Interviewer: A tryptophan stands on a strand in the middle of this site, ringed by lysines, serines and tyrosines. The target is the small ribosomal subunit protein bS6 from Chloroflexota, and the binder is a nanobody.

Target sequence: MVSTNTQIRKYEIVFISNPEITDQEIEELVKIVSKEINDLSGTIIKTDIWGLKKLSYPIKKFREGNYVLIEFDILPSSISQLNKTVESNETIIRSLITKIS

Starting nanobody: QVQLQESGGGLVQAGGSLRLSCAASGSDPGFDMMGWYRQAPGKLRELVAAILVGQDTNYADSVKGRFTISRDNAKNTVYLQMNSLKAEDTAVYYCNAINFSDEDFGTYWGQGTQVTVSS

Here is the predicted structure of the unmutated complex.
Amino acid sequence: MVSTNTQIRKYEIVFISNPEITDQEIEELVKIVSKEINDLSGTIIKTDIWGLKKLSYPIKKFREGNYVLIEFDILPSSISQLNKTVESNETIIRSLITKIS
Amino acid sequence: QVQLQESGGGLVQAGGSLRLSCAASGSDPGFDMMGWYRQAPGKLRELVAAILVGQDTNYADSVKGRFTISRDNAKNTVYLQMNSLKAEDTAVYYCNAINFSDEDFGTYWGQGTQVTVSS
């Protein structure tokens, strides 16, 4: 039995964190998100830490934020829980999960 | 309502060049991230290049040194200059844009433009 929601798919998450955190705190945040992906039986393909970048529009009054991009594979049914975990993190000011495949 | 329209695709001989354009309309604020993805037959879509509103860029390893992404924030337009094209670059190229503002939060995709590199 095969359906589109029961097959692993490629995703991308872009998240922006509080500009005032340190590089060590950014690395820890990446570990937290990556662990959640792994706990949901996903697989990390690539992690890009871009660092502090300008925003097009202020988010929570911040004009900059720390960008991270993670490419991963996961079951579509796990995306809701991943998104919930990411959105509940107080240090992440914005995130967007995009299905690539 | 945000719409993305690619142009500039086509047939080109190996070693040649093409310039892709993608114009965004219907969005009031600028996009935080714009980029190009591509999908070759039988393969998964992959990131080719991305550019932030502040002009920072990122490239896939397979295109570094050959492709250049740029953006004109005033026109909400992103470009991909593709030089030294190879058969492996044959794909449908998709424009992508991300808006993190509260009003227009989301990711947006173009319909794609075909690039075919012949020997």
């Amino acid at each position: 039995m095969v359906s589109t929601n029961t097959q692993i798919r490629k995703y991308e998450i872009v998240f922006i964190s509080n500009p005032e955190i340190t590089d060590q705190e950014i690395e820890e945040l990446v570990k937290i998100v990556s662990k959640e992906i792994n706990d949901l039986s996903g697989t990390i393909i690539k992690t890009d830490i871009w660092g502090l970048k300008k925003l097009s529009y202020p988010i929570k009054k911040f004009r900059e934020g720390n960008y991270v991009l993670i490419e991963f594979d996961i079951l579509p049914s796990s995306i809701s829980q991943l998104n919930k975990t990411v959105e509940s993190n107080e240090t992440i000011i914005r995130s967007l999960i995009t299905k690539i495949s | 309502q945000v719409q993305l329209q690619e142009s500039g695709g086509g047939l080109v001989q190996a070693g040649g060049s093409l310039r892709l354009s993608c114009a965004a309309s219907g969005s009031d604020p600028g996009f935080d991230m714009m980029g190009w993805y591509r999908q070759a037959p039988g393969k998964l879509r992959e990131l080719v290049a991305a550019i932030l509103v502040g002009q920072d860029t990122n490239y896939a390893d397979s295109v570094k040194g050959r492709f250049t992404i740029s953006r004109d924030n005033a026109k909400n337009t992103v470009y991909l200059q593709m030089n030294s094209l190879k058969a492996e670059d044959t794909a449908v190229y998709y424009c992508n844009a991300i808006n993190f503002s509260d009003e227009d939060f989301g990711t947006y995709w173009g319909q794609g433009t075909q690039v075919t590199v012949s020997s």

What does the nanobody meet there?

Designer: That tryptophan is target W50. Beside it lie target K53, Y67 and V14. Further along, target I16, R94, L96 and T98 form a second patch, and S56 and Y57 sit on a loop at the edge. In the starting design, binder M33, A50, L52 and N58 pack on W50, F100 reaches the V14/I16/L96 patch, and D32 hydrogen-bonds to S56. Numbering simply counts along each chain.

Interviewer: And how is better or worse decided?

Designer: By computation alone: a model predicts each complex, its confidence in the interface ranks the mutants, and no laboratory has checked any of it.

Interviewer: First, N58→H/I98→K, in CDR2 and CDR3: good idea or bad idea for binding?

Designer: Good idea; predicted affinity rises, and this mutant becomes the running best. H58 stays packed on target W50, as N58 was. K98 keeps I98's packing on target L96 and adds a salt bridge with target E12. Opposite charges probably help, but the two substitutions arrive together, so neither earns sole credit.

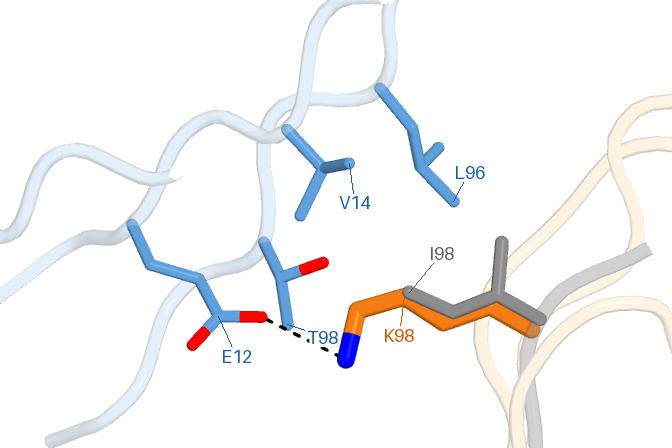
I98→K in CDR3, with the old side chain gray, the new one orange and target residues E12, V14, L96 and T98 blue. Here and below, any dashes link polar atoms that lie close in one sampled model; only those that persist from model to model count as bonds in the text.

Interviewer: True or false: M33→L/K98→I strengthens predicted binding to the target.

Designer: False; predicted binding is essentially unchanged, so the running best stays. In CDR1, M33 packs on target V14, W50 and Y67, while L33 keeps only W50. In CDR3, I98 gives up the salt bridge with target E12 but still packs on L96. The salt bridge is perhaps less decisive than it looks, since this mutant holds level without it.

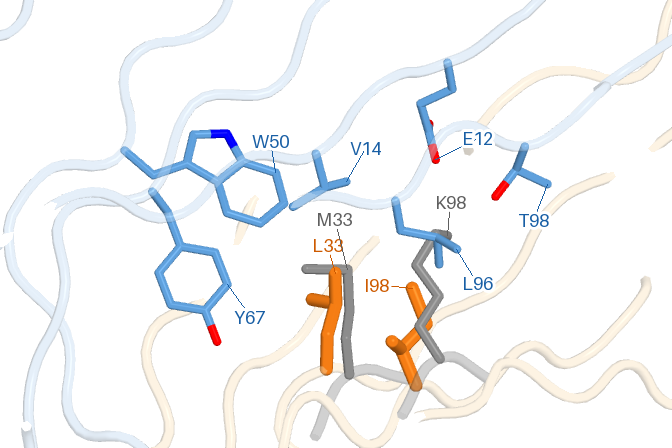
M33→L and K98→I, shown with target residues E12, V14, W50, Y67, L96 and T98.

Interviewer: Relative to the running best, is the D32→F/L52→Y/F105→V mutant a tighter or a looser binder?

Designer: Looser, and by a large predicted margin; it is dropped. In CDR1, D32's hydrogen bond to target S56 gives way to F32 packing on Y67. In CDR2, Y52 gains W50 and keeps K53 but loses Y67, where L52 packed. In CDR3, V105 holds R94 but not L96. Trading a charged side chain for a greasy one beside a serine may hurt, though three changes at once hide the main culprit.

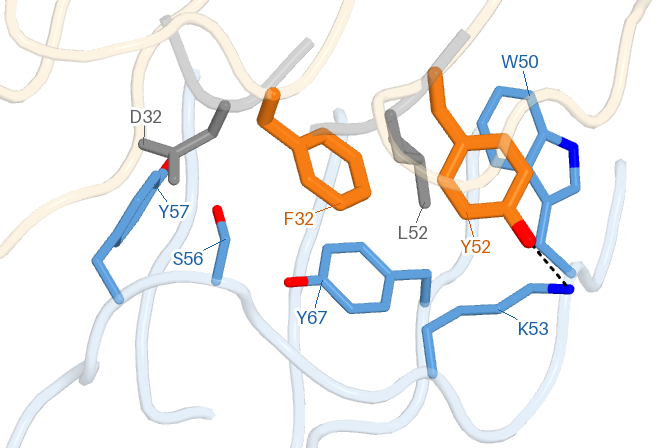
D32→F and L52→Y, shown with target residues W50, K53, S56, Y57 and Y67.

Interviewer: A50→M in CDR2 with T107→L in CDR3: good idea or bad idea?

Designer: Neither, really; predicted binding holds steady and the running best stands. M50 packs on target W50 just as A50 does. L107 gives up T107's hydrogen bond to target T98, but packs on both T98 and L96. Hydrophobic contact plausibly makes up for the lost polar one.

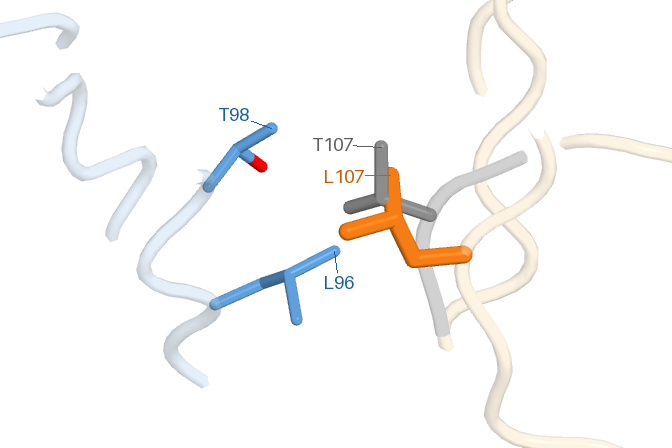
T107→L in CDR3, shown with target residues L96 and T98.

Interviewer: True or false: L52→N/N99→F strengthens predicted binding.

Designer: False; the prediction gets weaker, and the mutant is set aside. L52 packs on target K53 and Y67, whereas N52 only grazes K53 and K54. In CDR3, residue 99 has no steady target contact before or after. The likelier reason is the smaller, polar asparagine in a hydrophobic spot, but F99 could also contribute.

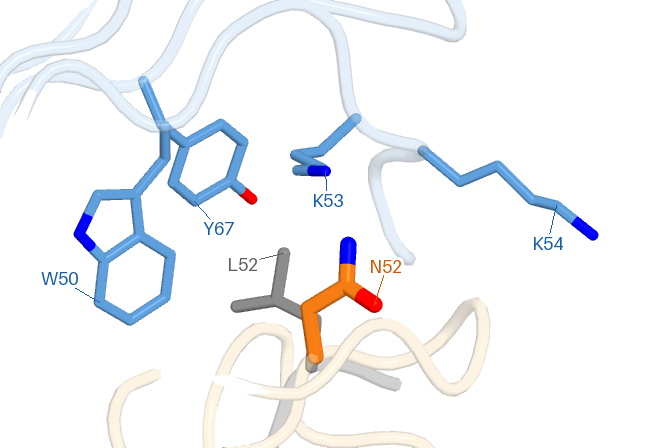
L52→N in CDR2, shown with target residues W50, K53, K54 and Y67.

Interviewer: Is the V53→L/S101→I mutant a tighter or a looser binder than the running best?

Designer: Neither; predicted affinity matches it, so nothing is carried forward. In CDR2, L53 packs on target S56 as V53 does. In CDR3, S101 touches only target Y57, while I101 adds I16, I59 and a backbone hydrogen bond to R94. Elsewhere, binder D56 loses its salt bridge with K53, and D102 loses its own with R94. Gains and losses may simply cancel.

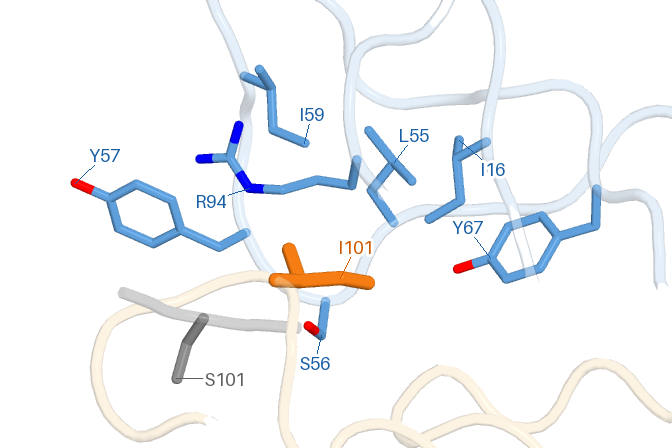
S101→I in CDR3, shown with target residues I16, L55, S56, Y57, I59, Y67 and R94.

Interviewer: Next, D32→Y/K98→R/F100→P: good idea or bad idea for binding?

Designer: Bad idea; predicted binding drops sharply, and the running best is kept. Y32 swaps the hydrogen bond to target S56 for packing on Y67. R98 keeps the salt bridge with E12 and the L96 contact, and adds a hydrogen bond to T98. P100 retains V14 and L96 but loses I16, R94 and F100's backbone hydrogen bond to R94. Proline's smaller surface is a plausible weakness, though Y32 could share the blame.

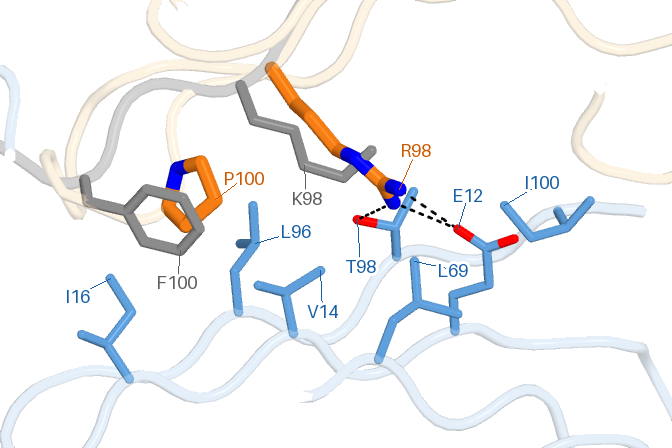
F100→P and K98→R, shown with target residues E12, V14, I16, L69, L96, T98 and I100.

Interviewer: True or false: K98→S/S101→R/F105→L, all in CDR3, strengthens predicted binding.

Designer: False; it is essentially unchanged in the prediction, and the running best remains. S98 loses the salt bridge with target E12 and only brushes L96. R101 still packs on Y57 and adds a backbone hydrogen bond to it. L105 keeps F105's packing on R94 and L96, perhaps because leucine is also large and hydrophobic.

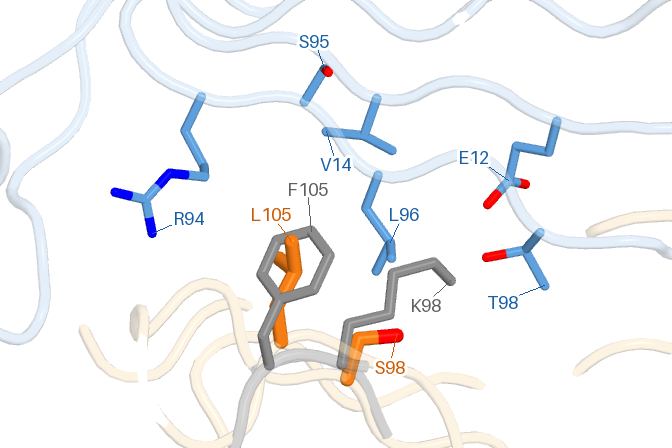
F105→L and K98→S, shown with target residues E12, V14, R94, S95, L96 and T98.

Interviewer: And F100→I/D102→E, also in CDR3: tighter or looser than the running best?

Designer: Tighter, by prediction, so both substitutions are carried forward. I100 keeps target V14, I16 and the backbone hydrogen bond to R94, but gives up F100's packing on R94 and L96. E102 loses D102's salt bridge with R94, yet packs on Y57 and makes a backbone hydrogen bond to R94. The unchanged S101 gains hydrogen bonds to S56 and to the backbone of Y57. M33 meanwhile loses V14 and Y67. The contacts cut both ways and don't settle which substitution helps.

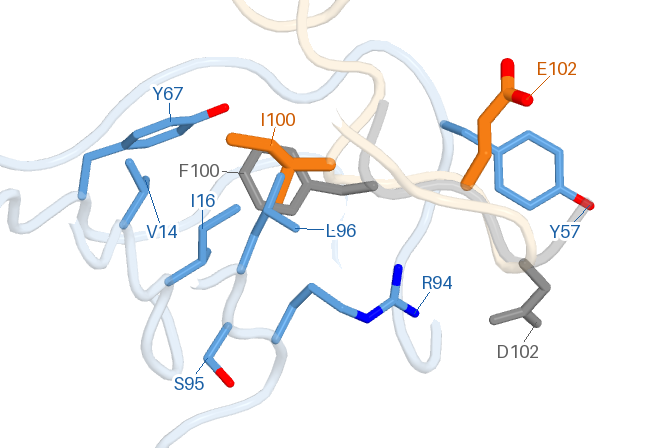
F100→I and D102→E, shown with target residues V14, I16, Y57, Y67, R94, S95 and L96.

Interviewer: From that new reference, M33→I/G54→Y/I100→F: good idea or bad idea?

Designer: Good idea; predicted affinity rises again, and this becomes the running best. I33 keeps target W50 and adds Y67. In CDR2, G54 touches nothing, while Y54 packs on K54 and S56. F100, now alongside E102, spans V14, I16, R94, S95 and L96, with backbone hydrogen bonds to Y57 and R94. Binder D32 shifts its hydrogen bond from S56 to Y57. Added aromatic surface probably helps, but credit stays shared among the three.

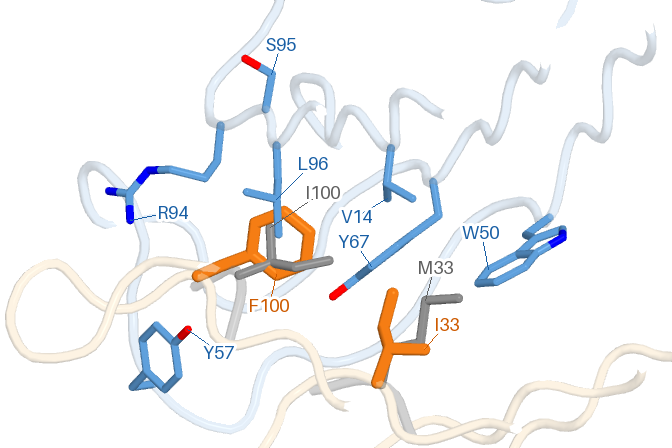
I100→F and M33→I, shown with target residues V14, W50, Y57, Y67, R94, S95 and L96.

Interviewer: True or false: A50→Y/L52→Q, both in CDR2, strengthens predicted binding.

Designer: False; the prediction weakens, and the mutant goes no further. Y50 keeps target W50 and adds L69 plus a hydrogen bond to E12. Q52 stays on W50 but swaps L52's packing on K53 and Y67 for hydrogen bonds to Y67 and the backbone of K54. On paper that is more contact, not less, so the contacts don't explain the drop.

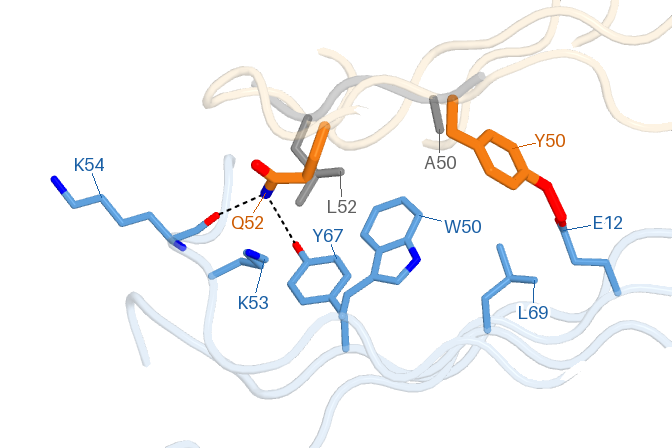
L52→Q and A50→Y, shown with target residues E12, W50, K53, K54, Y67 and L69.

Interviewer: Is the L52→G/S101→P mutant tighter or looser than the running best?

Designer: Much looser in the prediction, so it is rejected. L52 packs on target W50, K53 and Y67; G52 reaches none of them. S101 packs on Y57 with a backbone hydrogen bond to it, while P101 merely skims R94. Glycine has no side chain to fill the space, a likely part of the loss, but the proline change is not separated from it.

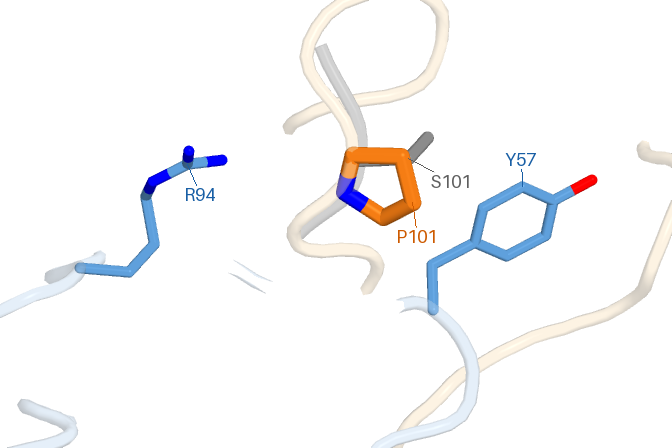
S101→P in CDR3, shown with target residues Y57 and R94.

Interviewer: I33→Y in CDR1 with S101→Q in CDR3: good idea or bad idea?

Designer: Bad idea; predicted binding drops, and the running best stands. Y33 keeps target W50 but loses Y67. Q101 still packs on Y57, without S101's backbone hydrogen bond to it. Away from the substitutions, binder T107 loses its hydrogen bond to T98. Tyrosine's larger, more polar side chain may suit this spot less than isoleucine, though Q101 might matter as much.

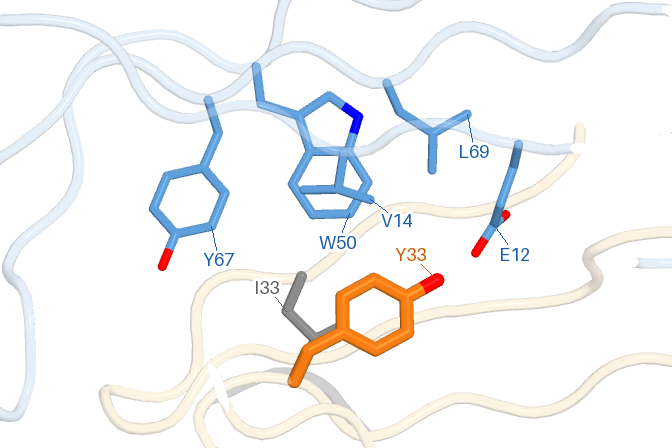
I33→Y in CDR1, shown with target residues E12, V14, W50, Y67 and L69.

Interviewer: True or false: D32→E/T107→I strengthens predicted binding.

Designer: False; it gets weaker in the prediction, and neither substitution is kept. D32 hydrogen-bonds to target Y57 and packs on it. E32 has the same charge but is longer, and it bonds S56 and its backbone instead. I107 loses the hydrogen bond to T98 and gains packing on L96. The longer acid may fit less well, but I107 remains a second suspect.

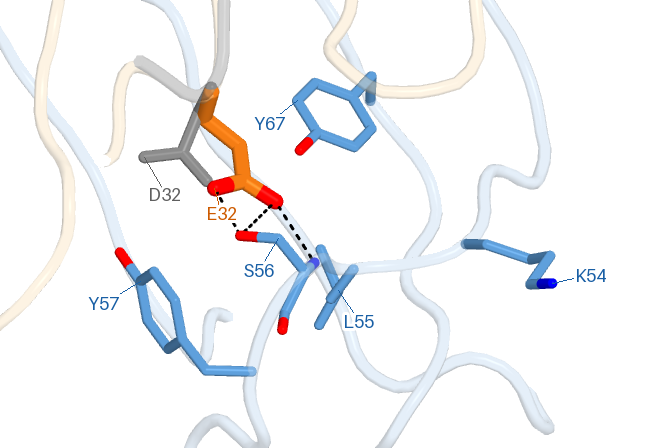
D32→E in CDR1, shown with target residues K54, L55, S56, Y57 and Y67.

Interviewer: L52→I/Y54→W/F100→I brings isoleucine back at 100. Tighter or looser than the running best?

Designer: Looser, with a large predicted loss, so it is discarded. I52 preserves all of L52's contacts: target W50, K53 and Y67. W54 keeps K54 and hydrogen-bonds to its backbone, but leaves S56. I100 holds I16, L96 and the backbone bond to R94, while losing V14, S95, the packing on R94 and the backbone bond to Y57. The smaller, non-aromatic side chain at 100 is a reasonable suspect, not a proven one.

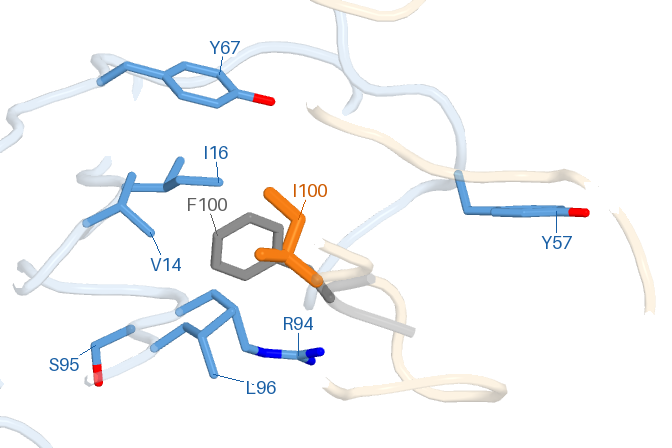
F100→I in CDR3, shown with target residues V14, I16, Y57, Y67, R94, S95 and L96.

Interviewer: V53→M/Y54→L in CDR2 with S101→R in CDR3: good idea or bad idea?

Designer: Neither; predicted binding holds steady, and the running best is unchanged. M53 still packs on target S56, L54 on K54 and S56, and R101 keeps both the packing and the backbone hydrogen bond to Y57. Leucine's bulk seems enough to cover tyrosine's contacts at 54.

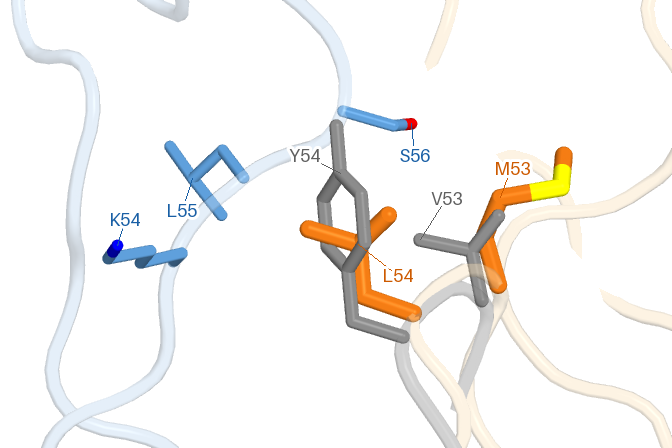
Y54→L and V53→M, shown with target residues K54, L55 and S56.

Interviewer: True or false: N99→M/G106→M, in CDR3, strengthens predicted binding.

Designer: False; the prediction is weaker, and the mutant is left behind. N99 only grazes target Y57 and L96, and M99 has no steady contact. Residue 106 scarcely meets L96 either way. Binder D32 moves from Y57 back to S56, and Y54 loses S56. These direct contacts are too thin to explain the result; bulk replacing glycine may disturb the loop.

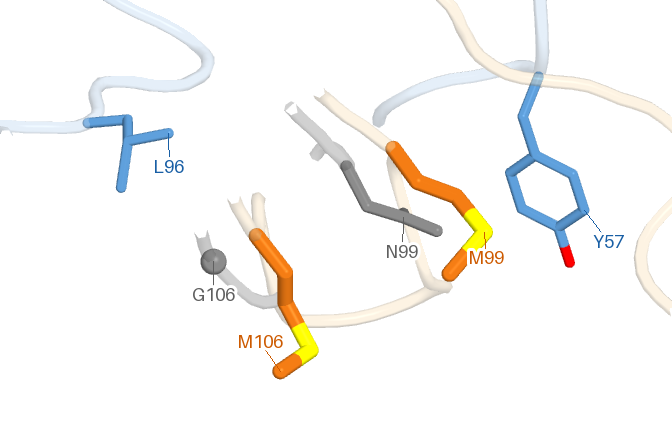
N99→M and G106→M, shown with target residues Y57 and L96.

Interviewer: Is the P29→F/S101→A mutant a tighter or a looser binder?

Designer: Neither; predicted affinity matches the running best, which stays. Residue 29, in CDR1, has no steady target contact before or after. A101 keeps S101's packing on target Y57 and its backbone hydrogen bond. The serine's hydroxyl therefore seems to contribute little.

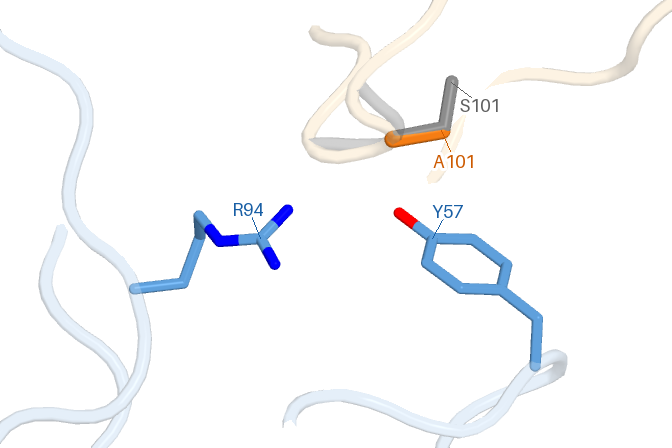
S101→A in CDR3, shown with target residues Y57 and R94.

Interviewer: Y54→G/S101→D: good idea or bad idea for binding?

Designer: Bad idea; predicted binding drops, and the running best holds. G54 loses Y54's packing on target K54 and S56. D101 packs on Y57 but lacks the backbone hydrogen bond. Losing the whole side chain at 54 probably costs something, though the new charge at 101 may too.

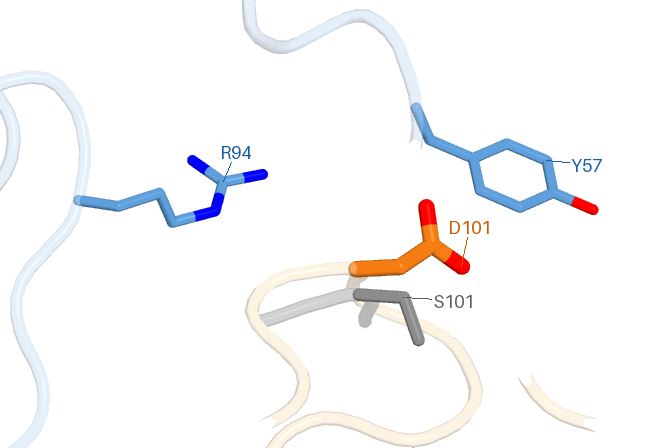
S101→D in CDR3, shown with target residues Y57 and R94.

Interviewer: So which design finishes on top?

Designer: The M33→I/G54→Y/I100→F mutant, predicted to be far better than the start. Overall it carries M33→I, G54→Y, N58→H, I98→K and D102→E, with F100 back in place.

Final nanobody: QVQLQESGGGLVQAGGSLRLSCAASGSDPGFDIMGWYRQAPGKLRELVAAILVYQDTHYADSVKGRFTISRDNAKNTVYLQMNSLKAEDTAVYYCNAKNFSEEDFGTYWGQGTQVTVSS

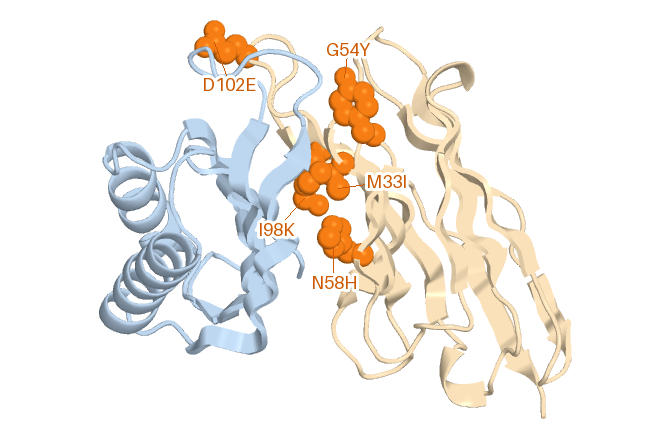
The whole final complex, with the target pale blue, the binder pale orange and the side chains that differ from the start as orange spheres.

Interviewer: What does this target want from a binder?

Designer: The predictions favor a hydrophobic core over target W50 and Y67. Leucine at binder 52 looks best: tyrosine, asparagine, glutamine, glycine and isoleucine all appear in weaker mutants, always with company. At 33, isoleucine serves well and leucine holds level in an earlier background, while tyrosine sits in a weaker mutant. Small or slender side chains suffice at 50, and histidine at 58 packs on W50.

For the V14/I16/L96 patch, a large hydrophobic residue at 100 is favored, probably phenylalanine. Isoleucine appears in one better mutant and one far worse, so context matters; proline looks risky. At 105, phenylalanine or leucine serves, while valine falls in a weaker trio.

At the loop edge, keep aspartate at 32; phenylalanine, tyrosine and glutamate all come with losses. Position 54 wants a side chain with reach, tyrosine or leucine, rather than glycine. Position 101 tolerates alanine, arginine and isoleucine, but proline, glutamine and aspartate are doubtful. Lysine at 98 can pair with target E12, yet the prediction survives without that salt bridge. Above all, avoid opening holes or placing polar groups over W50 and Y67, and remember that most of these lessons come from substitutions made together.